# Side-chain edits in a minibinder designed against Cmr5

The target was the CRISPR type III-B/RAMP module-associated protein Cmr5 from Thermofilum pendens.

Target sequence: MSGLPEPFEEALRVCTAVRDLCGGAEGCGESFQRRVEDFPGLVSAAGLVPALAFYLSKVEDYGVLRDFYSLFSSGSLPRDARREKMLEDLREEGLGYASALAAILAYAARQAPAGCSLKLDGDAARGVAEFLDCIRRGGGELVVLATLEPFVVELGKLARALLGR

Starting binder sequence: NKEKIKALLLIGELAFEFIKEINLNKDPDPDLDKIEKNLKKSLKKLEEKLKEYMSEEEASKEVKKVERALQKLIEEAKKKKEKKKQ

The two are predicted to dock like this:
């Protein structure tokens, strides 16, 4: 049990962090909700790494991805200018990819095989690319998916309940 | 609608191959201009394929969004390359 957070509790923590960052602003968090709700369908169609890669293909600012990853992993928030970019991701229709991907990766990284670590503290683009390449080539994709699936299901439900207002 | 989702995932696969080429290239000094040229060519071909599964407008929007994201990634890679030469 150590090192593996309970899916419901972790999904609640993540969605609460998004709600708190939004500060009650109308529409904030809806793009995140949409992306996390859509993600299981993408996995069903083509598998975990293709779904993650599709979301990654939509990320324009890897700093925003890293900032959300830090928020979901340790509760850390960046300086004000970076927060505004995070809020843009949470409220702009057609965005939400950086925040959703960060939430999913934060959980997935805890379950990855020992040889596949996610390191975003330096070059985030390189770190994500190395991680995805590793889990695909190393055969860890199904193991990661099995542990990730309950989390993503709860994430979608809680995002709708807490952020869909 | 499953066929359209599978078509969109081709964007992810193509983008991932370029993301790997930009960030995980074995060559410590990759030709980023050539990578960008190949990216534009590949996305143009993909756009034509996507039109088989979605409207011309939708296909164009999807490809342009990915092109913009990957061009920003290439710009960042060029900045890192210039820093290392100093």
């Amino acid at each position: 049990m150590s090192g593996l957070p309970e899916p419901f509790e972790e999904a609640l923590r993540v969605c609460t962090a998004v709600r708190d960052l939004c500060g009650g602003a109308e529409g904030c968090g809806e793009s995140f909700q949409r992306r996390v709700e859509d993600f299981p369908g993408l996995v069903s169609a083509a598998g975990l790494v293709p779904a993650l890669a599709f979301y990654l293909s939509k990320v324009e600012d890897y700093g925003v991805l890293r900032d959300f990853y830090s928020l979901f992993s340790s509760g850390s928030l960046p300086r004000d200018a970076r927060r505004e970019k995070m809020l843009e991701d949470l409220r702009e229709e057609g965005l939400g990819y950086a925040s959703a991907l960060a939430a999913i990766l934060a959980y997935a990284a805890r379950q990855a095989p020992a040889g596949c670590s996610l390191k975003l503290d330096g070059d985030a683009a390189r770190g994500v690319a190395e991680f995805l390449d590793c889990i695909r080539r190393g055969g860890g994709e199904l193991v990661v998916l099995a542990t990730l699936e309950p989390f993503v299901v709860e994430l979608g439900k809680l995002a709708r309940a807490l952020l869909g207002r | 609608n499953k066929e359209k989702i599978k078509a969109l995932l081709l964007i992810g696969e193509l983008a991932f191959e370029f993301i790997k080429e930009i960030n995980l290239n074995k060559d410590p000094d990759p030709d980023l201009d050539k990578i960008e040229k190949n990216l534009k060519k590949s996305l143009k071909k993909l756009e034509e394929k996507l039109k088989e599964y979605m409207s011309e407008e939708e296909a164009s929007k999807e490809v342009k969004k990915v092109e913009r994201a990957l061009q920003k990634l290439i710009e960042e890679a060029k900045k890192k390359k210039e820093k290392k030469k100093q």

All structures and outcomes described here were computational predictions, and none was measured in a laboratory.

## Trial 1: K65S

K65, on the binder's third helix, only grazed the target's K58 before it was changed to serine. The edit was predicted to be beneficial and was carried forward. S65 formed a hydrogen bond to K58, so the gain probably came from replacing a positive charge near another lysine with a small polar partner.

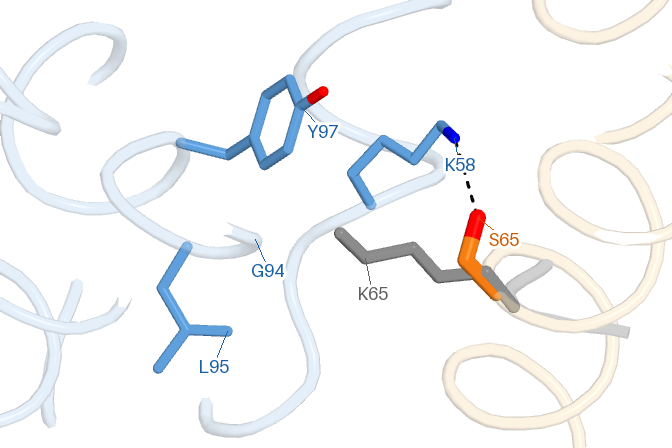
K65S is shown with the old side chain in gray, the new one in orange, and target residues K58, G94, L95 and Y97 in blue. Here and below, any dashes link polar atoms that lie close in one sampled model; only those that persist from model to model count as bonds in the text.

## Trial 2: L73K+K80A

Further along the binder's third helix, L73 rested against the target's Y62, and K80 formed a salt bridge with the target's D123. L73K+K80A ranked far lower than the best design so far. The variant could not be placed reliably on Cmr5. Putting a charge in a hydrophobic contact or removing an ion pair could each have been responsible.

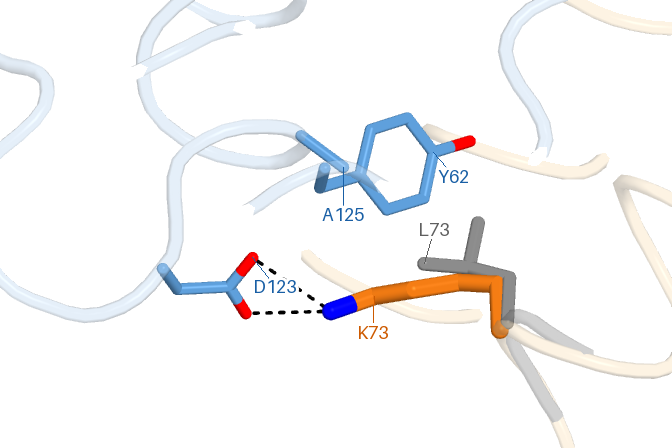
L73K is shown beside target residues Y62, D123 and A125.

## Trial 3: I19F+A59I

I19, on the binder's first helix, touched the target's L56, whereas A59, on the third, had no consistent partner on Cmr5. Together, I19F+A59I were predicted to be very harmful. F19 reached target residues L56, Y62, A125 and A129, and binder S65 settled against the target's K58. However, binder L9 lost the target's L42 and F54, and binder A15 lost S57, suggesting that added bulk had unseated the first helix.

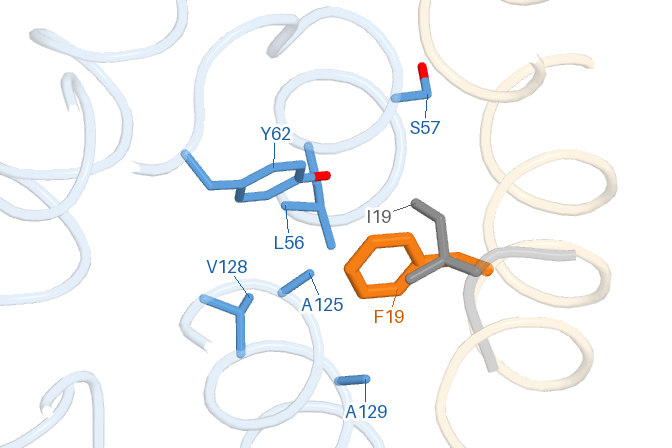
I19F is drawn among target residues including L56, Y62, A125 and A129.

## Trial 4: N23L

Leucine replaced N23, which lay late in the binder's first helix against the target's A125 and R126 and made a backbone hydrogen bond to R126. This variant came out far behind in the prediction. L23 kept those interactions, but binder residues L9, V66 and A69 lost their packing against target residues F54, K58 and E60, respectively. The small polar asparagine may have helped set the angle at which the whole binder sat.

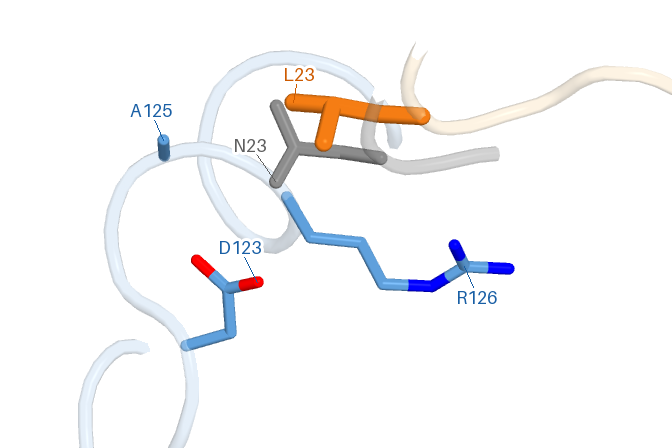
N23L appears with target residues D123, A125 and R126.

## Trial 5: L9I+A69L

The binder's first-helix L9 occupied a hydrophobic patch formed by the target's L42, A45, A46 and F54, while third-helix A69 lay against the target's K58 and E60. L9I+A69L was predicted to be strongly deleterious, and no dependable bound arrangement emerged. Isoleucine branches closer to the backbone and may have fitted the patch poorly, or leucine may have crowded the space that alanine had filled.

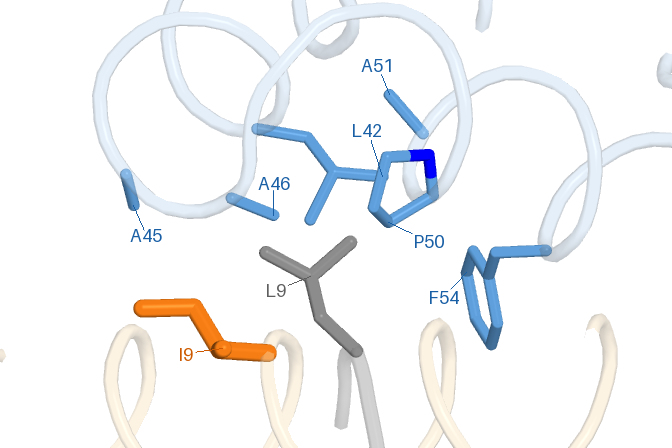
L9I is shown with target residues including L42, A45, A46 and F54.

## Trial 6: I5W

Near the start of the binder's first helix, I5 made only glancing contact with the target's G41, L42 and A45. Exchanging it for tryptophan gave a design that ranked lower. W5 pressed against target residues D38, G41 and L42, but binder L9 parted from the target's F54. The large ring appeared to gain contact at the edge of the interface at the expense of more central packing.

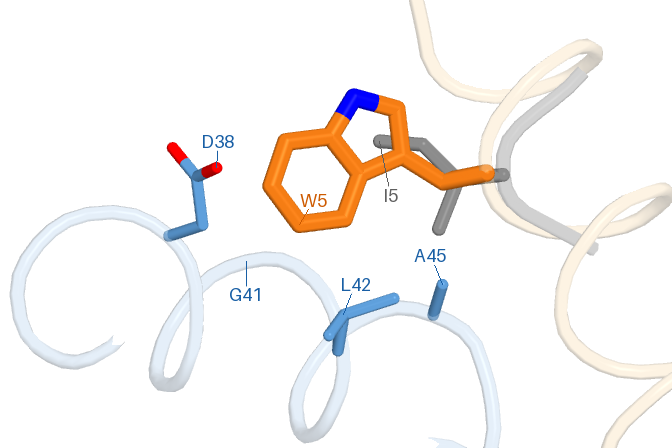
I5W is drawn next to target residues D38, G41, L42 and A45.

## Trial 7: E13Y+S65D

E13, on the binder's first helix, touched the target's P50 and formed a salt bridge with its R136, while binder S65 was hydrogen-bonded to the target's K58. E13Y+S65D fell far behind the best design so far. The prediction left the binder's position uncertain. Tyrosine could not supply the negative charge that had paired with R136, a plausible cause, although aspartate, which is poorly suited to the middle of a helix, may also have contributed.

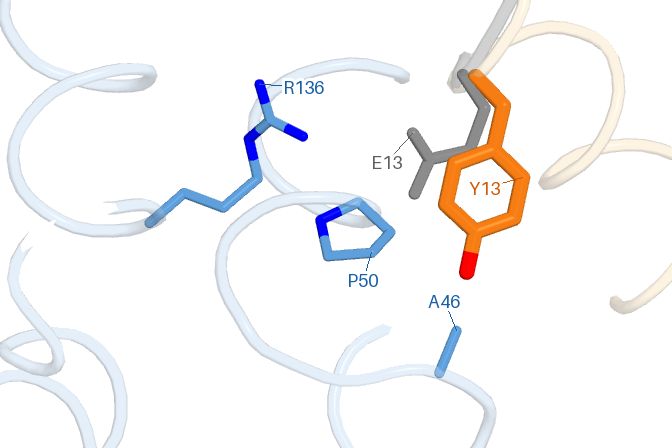
E13Y appears alongside target residues A46, P50 and R136.

## Trial 8: N23Q

Binder N23, which contacted the target's A125 and R126, was lengthened by one methylene group to glutamine. The edit was predicted to be harmful. Q23 retained both neighbours and the backbone hydrogen bond, so the contacts did not explain the decline. Since leucine had fared worse still, both the polarity and the short reach of asparagine may have mattered.

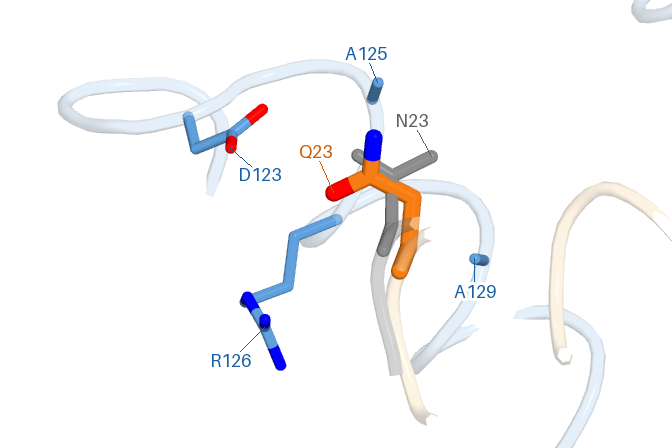
N23Q is shown near target residues D123, A125, R126 and A129.

## Trial 9: I19F+K20F

Two neighbours on the binder's first helix became phenylalanine: I19, which touched the target's L56, and K20, which lay against the target's D133 in a salt bridge. The pair ranked lower than the best design so far. F19 left L56 for target residues Y62, A125, V128 and A129, and F20 met A129, L132, D133 and R136. Binder F16 and L24 also gained contacts, but binder L9 lost the target's L42, A45 and F54. The new packing apparently did not repay the loss of that anchor and the salt bridge.

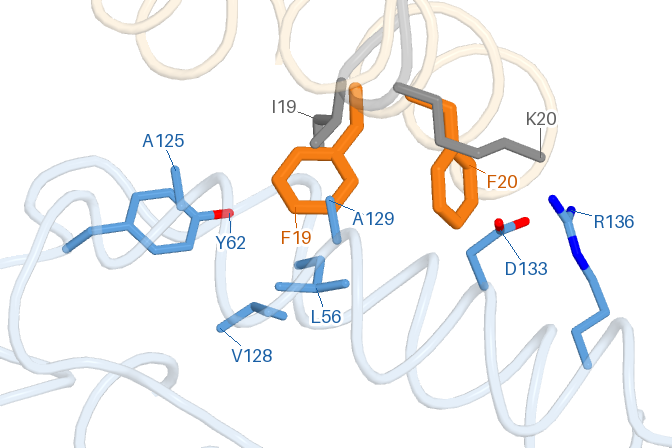
I19F+K20F is drawn with target residues including L56, Y62, A129, D133 and R136.

## Trial 10: E13K+I19Q

On the binder's first helix, E13 contacted the target's P50 and R136, and I19 its L56. The prediction put E13K+I19Q far behind, with no trustworthy placement on the target. Lysine would be expected to repel R136, and glutamine brought a polar amide to a hydrophobic contact, but their effects could not be separated.

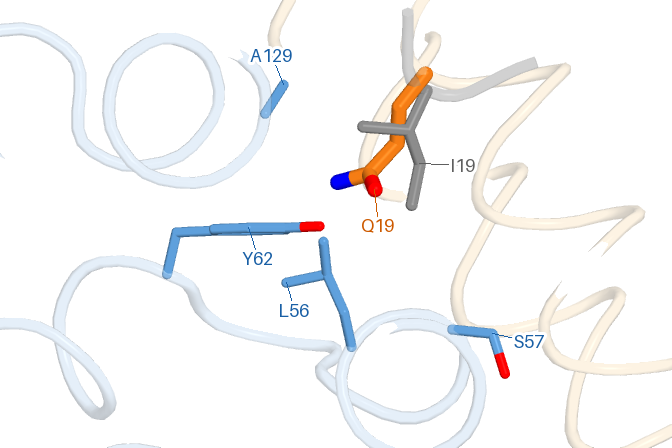
I19Q is overlaid on the earlier design's pose, with target residues L56, S57, Y62 and A129.

## Trial 11: A15Q+K20N

A15 of the binder's first helix sat against the target's S57, and binder K20 paired with the target's D133. A15Q+K20N was predicted to be highly deleterious. The modelled complex was too uncertain for contacts to be read. Glutamine may have been too large for the alanine site, while the shorter, uncharged asparagine could not have preserved the salt bridge.

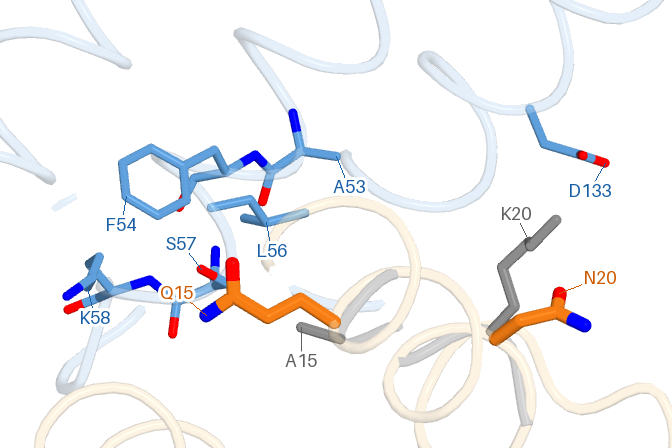
A15Q+K20N is superimposed on the earlier design's pose, with target residues including F54, S57 and D133.

## Trial 12: I19F

Binder I19, the partner of the target's L56, was changed to phenylalanine with no accompanying edit. The design ranked far lower. F19 touched target residues L56 and S57, and binder F16 gained the target's V49, so the contacts offered no clear cause. The ring had different partners in each variant that carried it, perhaps reflecting an awkward fit. This result showed that A59I was not needed for the large drop in trial 3, and suggested that K20F had softened the damage in trial 9.

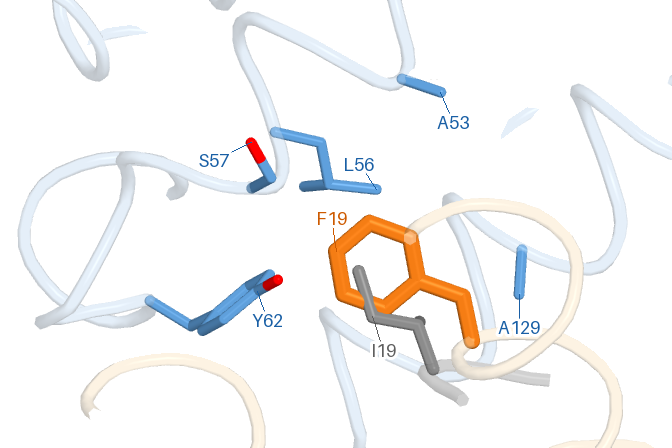
I19F is shown with target residues A53, L56, S57, Y62 and A129.

## Trial 13: V66T+K80Y

On the binder's third helix, V66 lay against the target's S57 and K58, and K80 formed its salt bridge with the target's D123. V66T+K80Y came out ahead in the prediction, and both edits joined K65S in the best design so far. T66 made hydrogen bonds to S57 and K58, and binder E62 gained a backbone hydrogen bond to K58. Y80 found no lasting partner, and binder L9 lost the target's A45.

Threonine resembles valine in shape but adds a hydroxyl, which plausibly suited these polar neighbours, although neither edit was tested alone. The D123 salt bridge was dispensable here, making L73K the likelier source of trouble in trial 2.

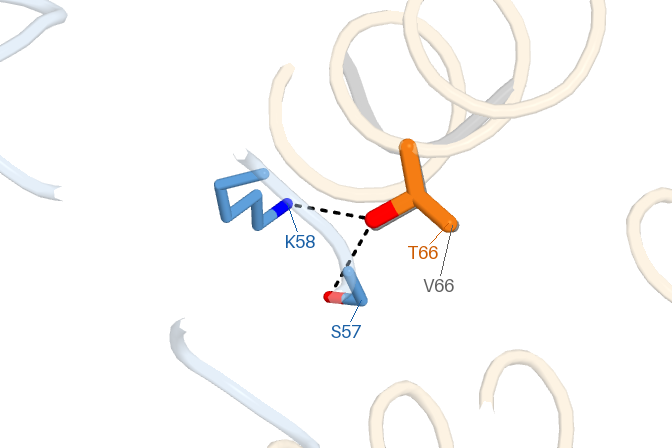
V66T appears beside target residues S57 and K58.

## Trial 14: L8T

Threonine replaced L8, which leaned from the binder's first helix onto the aromatic ring of the target's F54. The edit was predicted to be very harmful, and the binder no longer had a well-defined position. The shorter, more polar side chain probably covered F54 poorly, and its weaker preference for helices may have added to the cost.

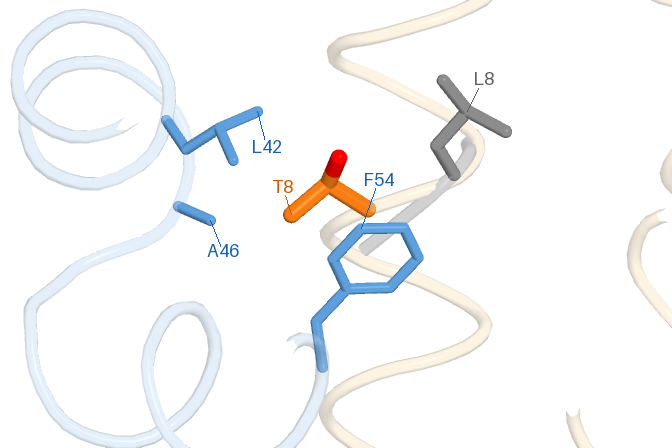
L8T is drawn with target residues L42, A46 and F54.

## Trial 15: G12M+I19H

G12, in the middle of the binder's first helix, lightly brushed the target's A53, F54 and S57, while binder I19 touched L56. G12M+I19H ranked far lower than the best design so far. No reliable docking arrangement was obtained. Glycine may have allowed a close approach that methionine blocked, and histidine may have been too polar or the wrong shape beside L56.

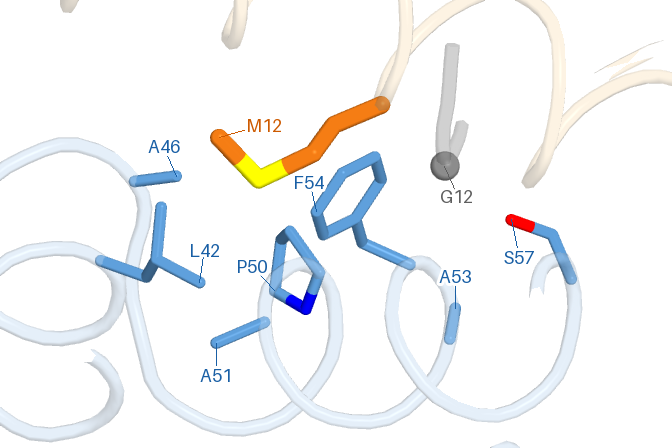
G12M is shown among target residues including P50, A53, F54 and S57.

## Trial 16: I19L

Binder I19, still resting on the target's L56, was exchanged for its isomer leucine. The variant came out behind in the prediction. L19 kept L56 and added the target's A129, so no lost contact accounted for the result. Taken with the other replacements at this position, it suggested a preference for the particular branched shape of isoleucine.

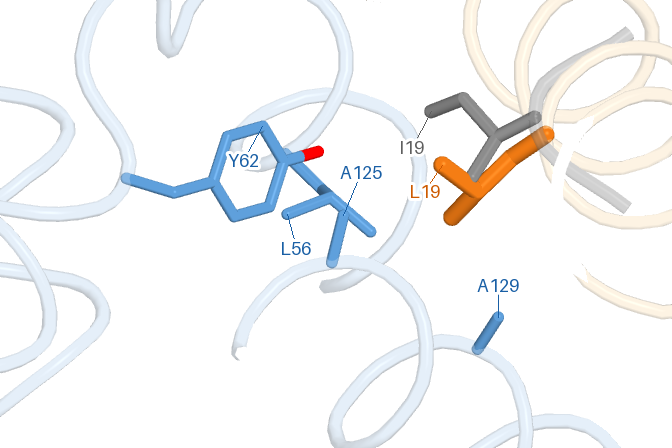
I19L appears with target residues L56, Y62, A125 and A129.

## The final design and what the predictions favored

The best design overall carried K65S+V66T+K80Y. It ranked far higher than the starting design, and its interface was predicted with confidence.

Final binder sequence: NKEKIKALLLIGELAFEFIKEINLNKDPDPDLDKIEKNLKKSLKKLEEKLKEYMSEEEASKEVKSTERALQKLIEEAKKYKEKKKQ

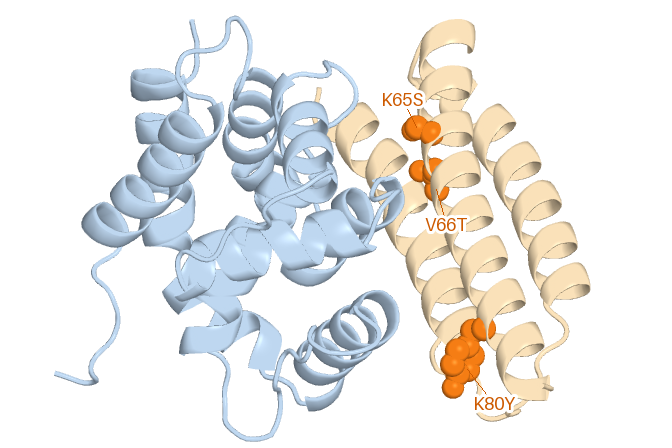
The whole final complex is shown with the target in pale blue, the binder in pale orange, and the side chains that differ from the start as orange spheres.

The predictions favored a closely fitted hydrophobic face on the binder's first helix. Binder L8, L9 and I11 gathered around the target's F54, binder F16 lay against the target's A53, A129 and L132, and isoleucine was preferred at binder position 19, beside the target's L56. Small residues at binder positions 12 and 15 seemed useful, as did the salt bridges from binder E13 and K20 to target R136 and D133, though these positions were changed only in paired edits. At binder position 23, asparagine was favored over leucine and glutamine.

On the third helix, the predictions favored small hydroxyl side chains facing the target's S57 and K58, with direct evidence for binder S65 and support from a paired edit for T66. Around them, binder E62 paired with the target's K58, binder R68 and K72 with its E60, and binder L73 supplied a hydrophobic partner for its Y62.

The edits to avoid, according to the predictions, were those that enlarged the first helix's contact face, made its hydrophobic residues polar, or reversed the charge facing the target's R136. Larger side chains often gained local contacts while binder L9 lost the target's F54, and every variant reported to lose that contact ranked lower.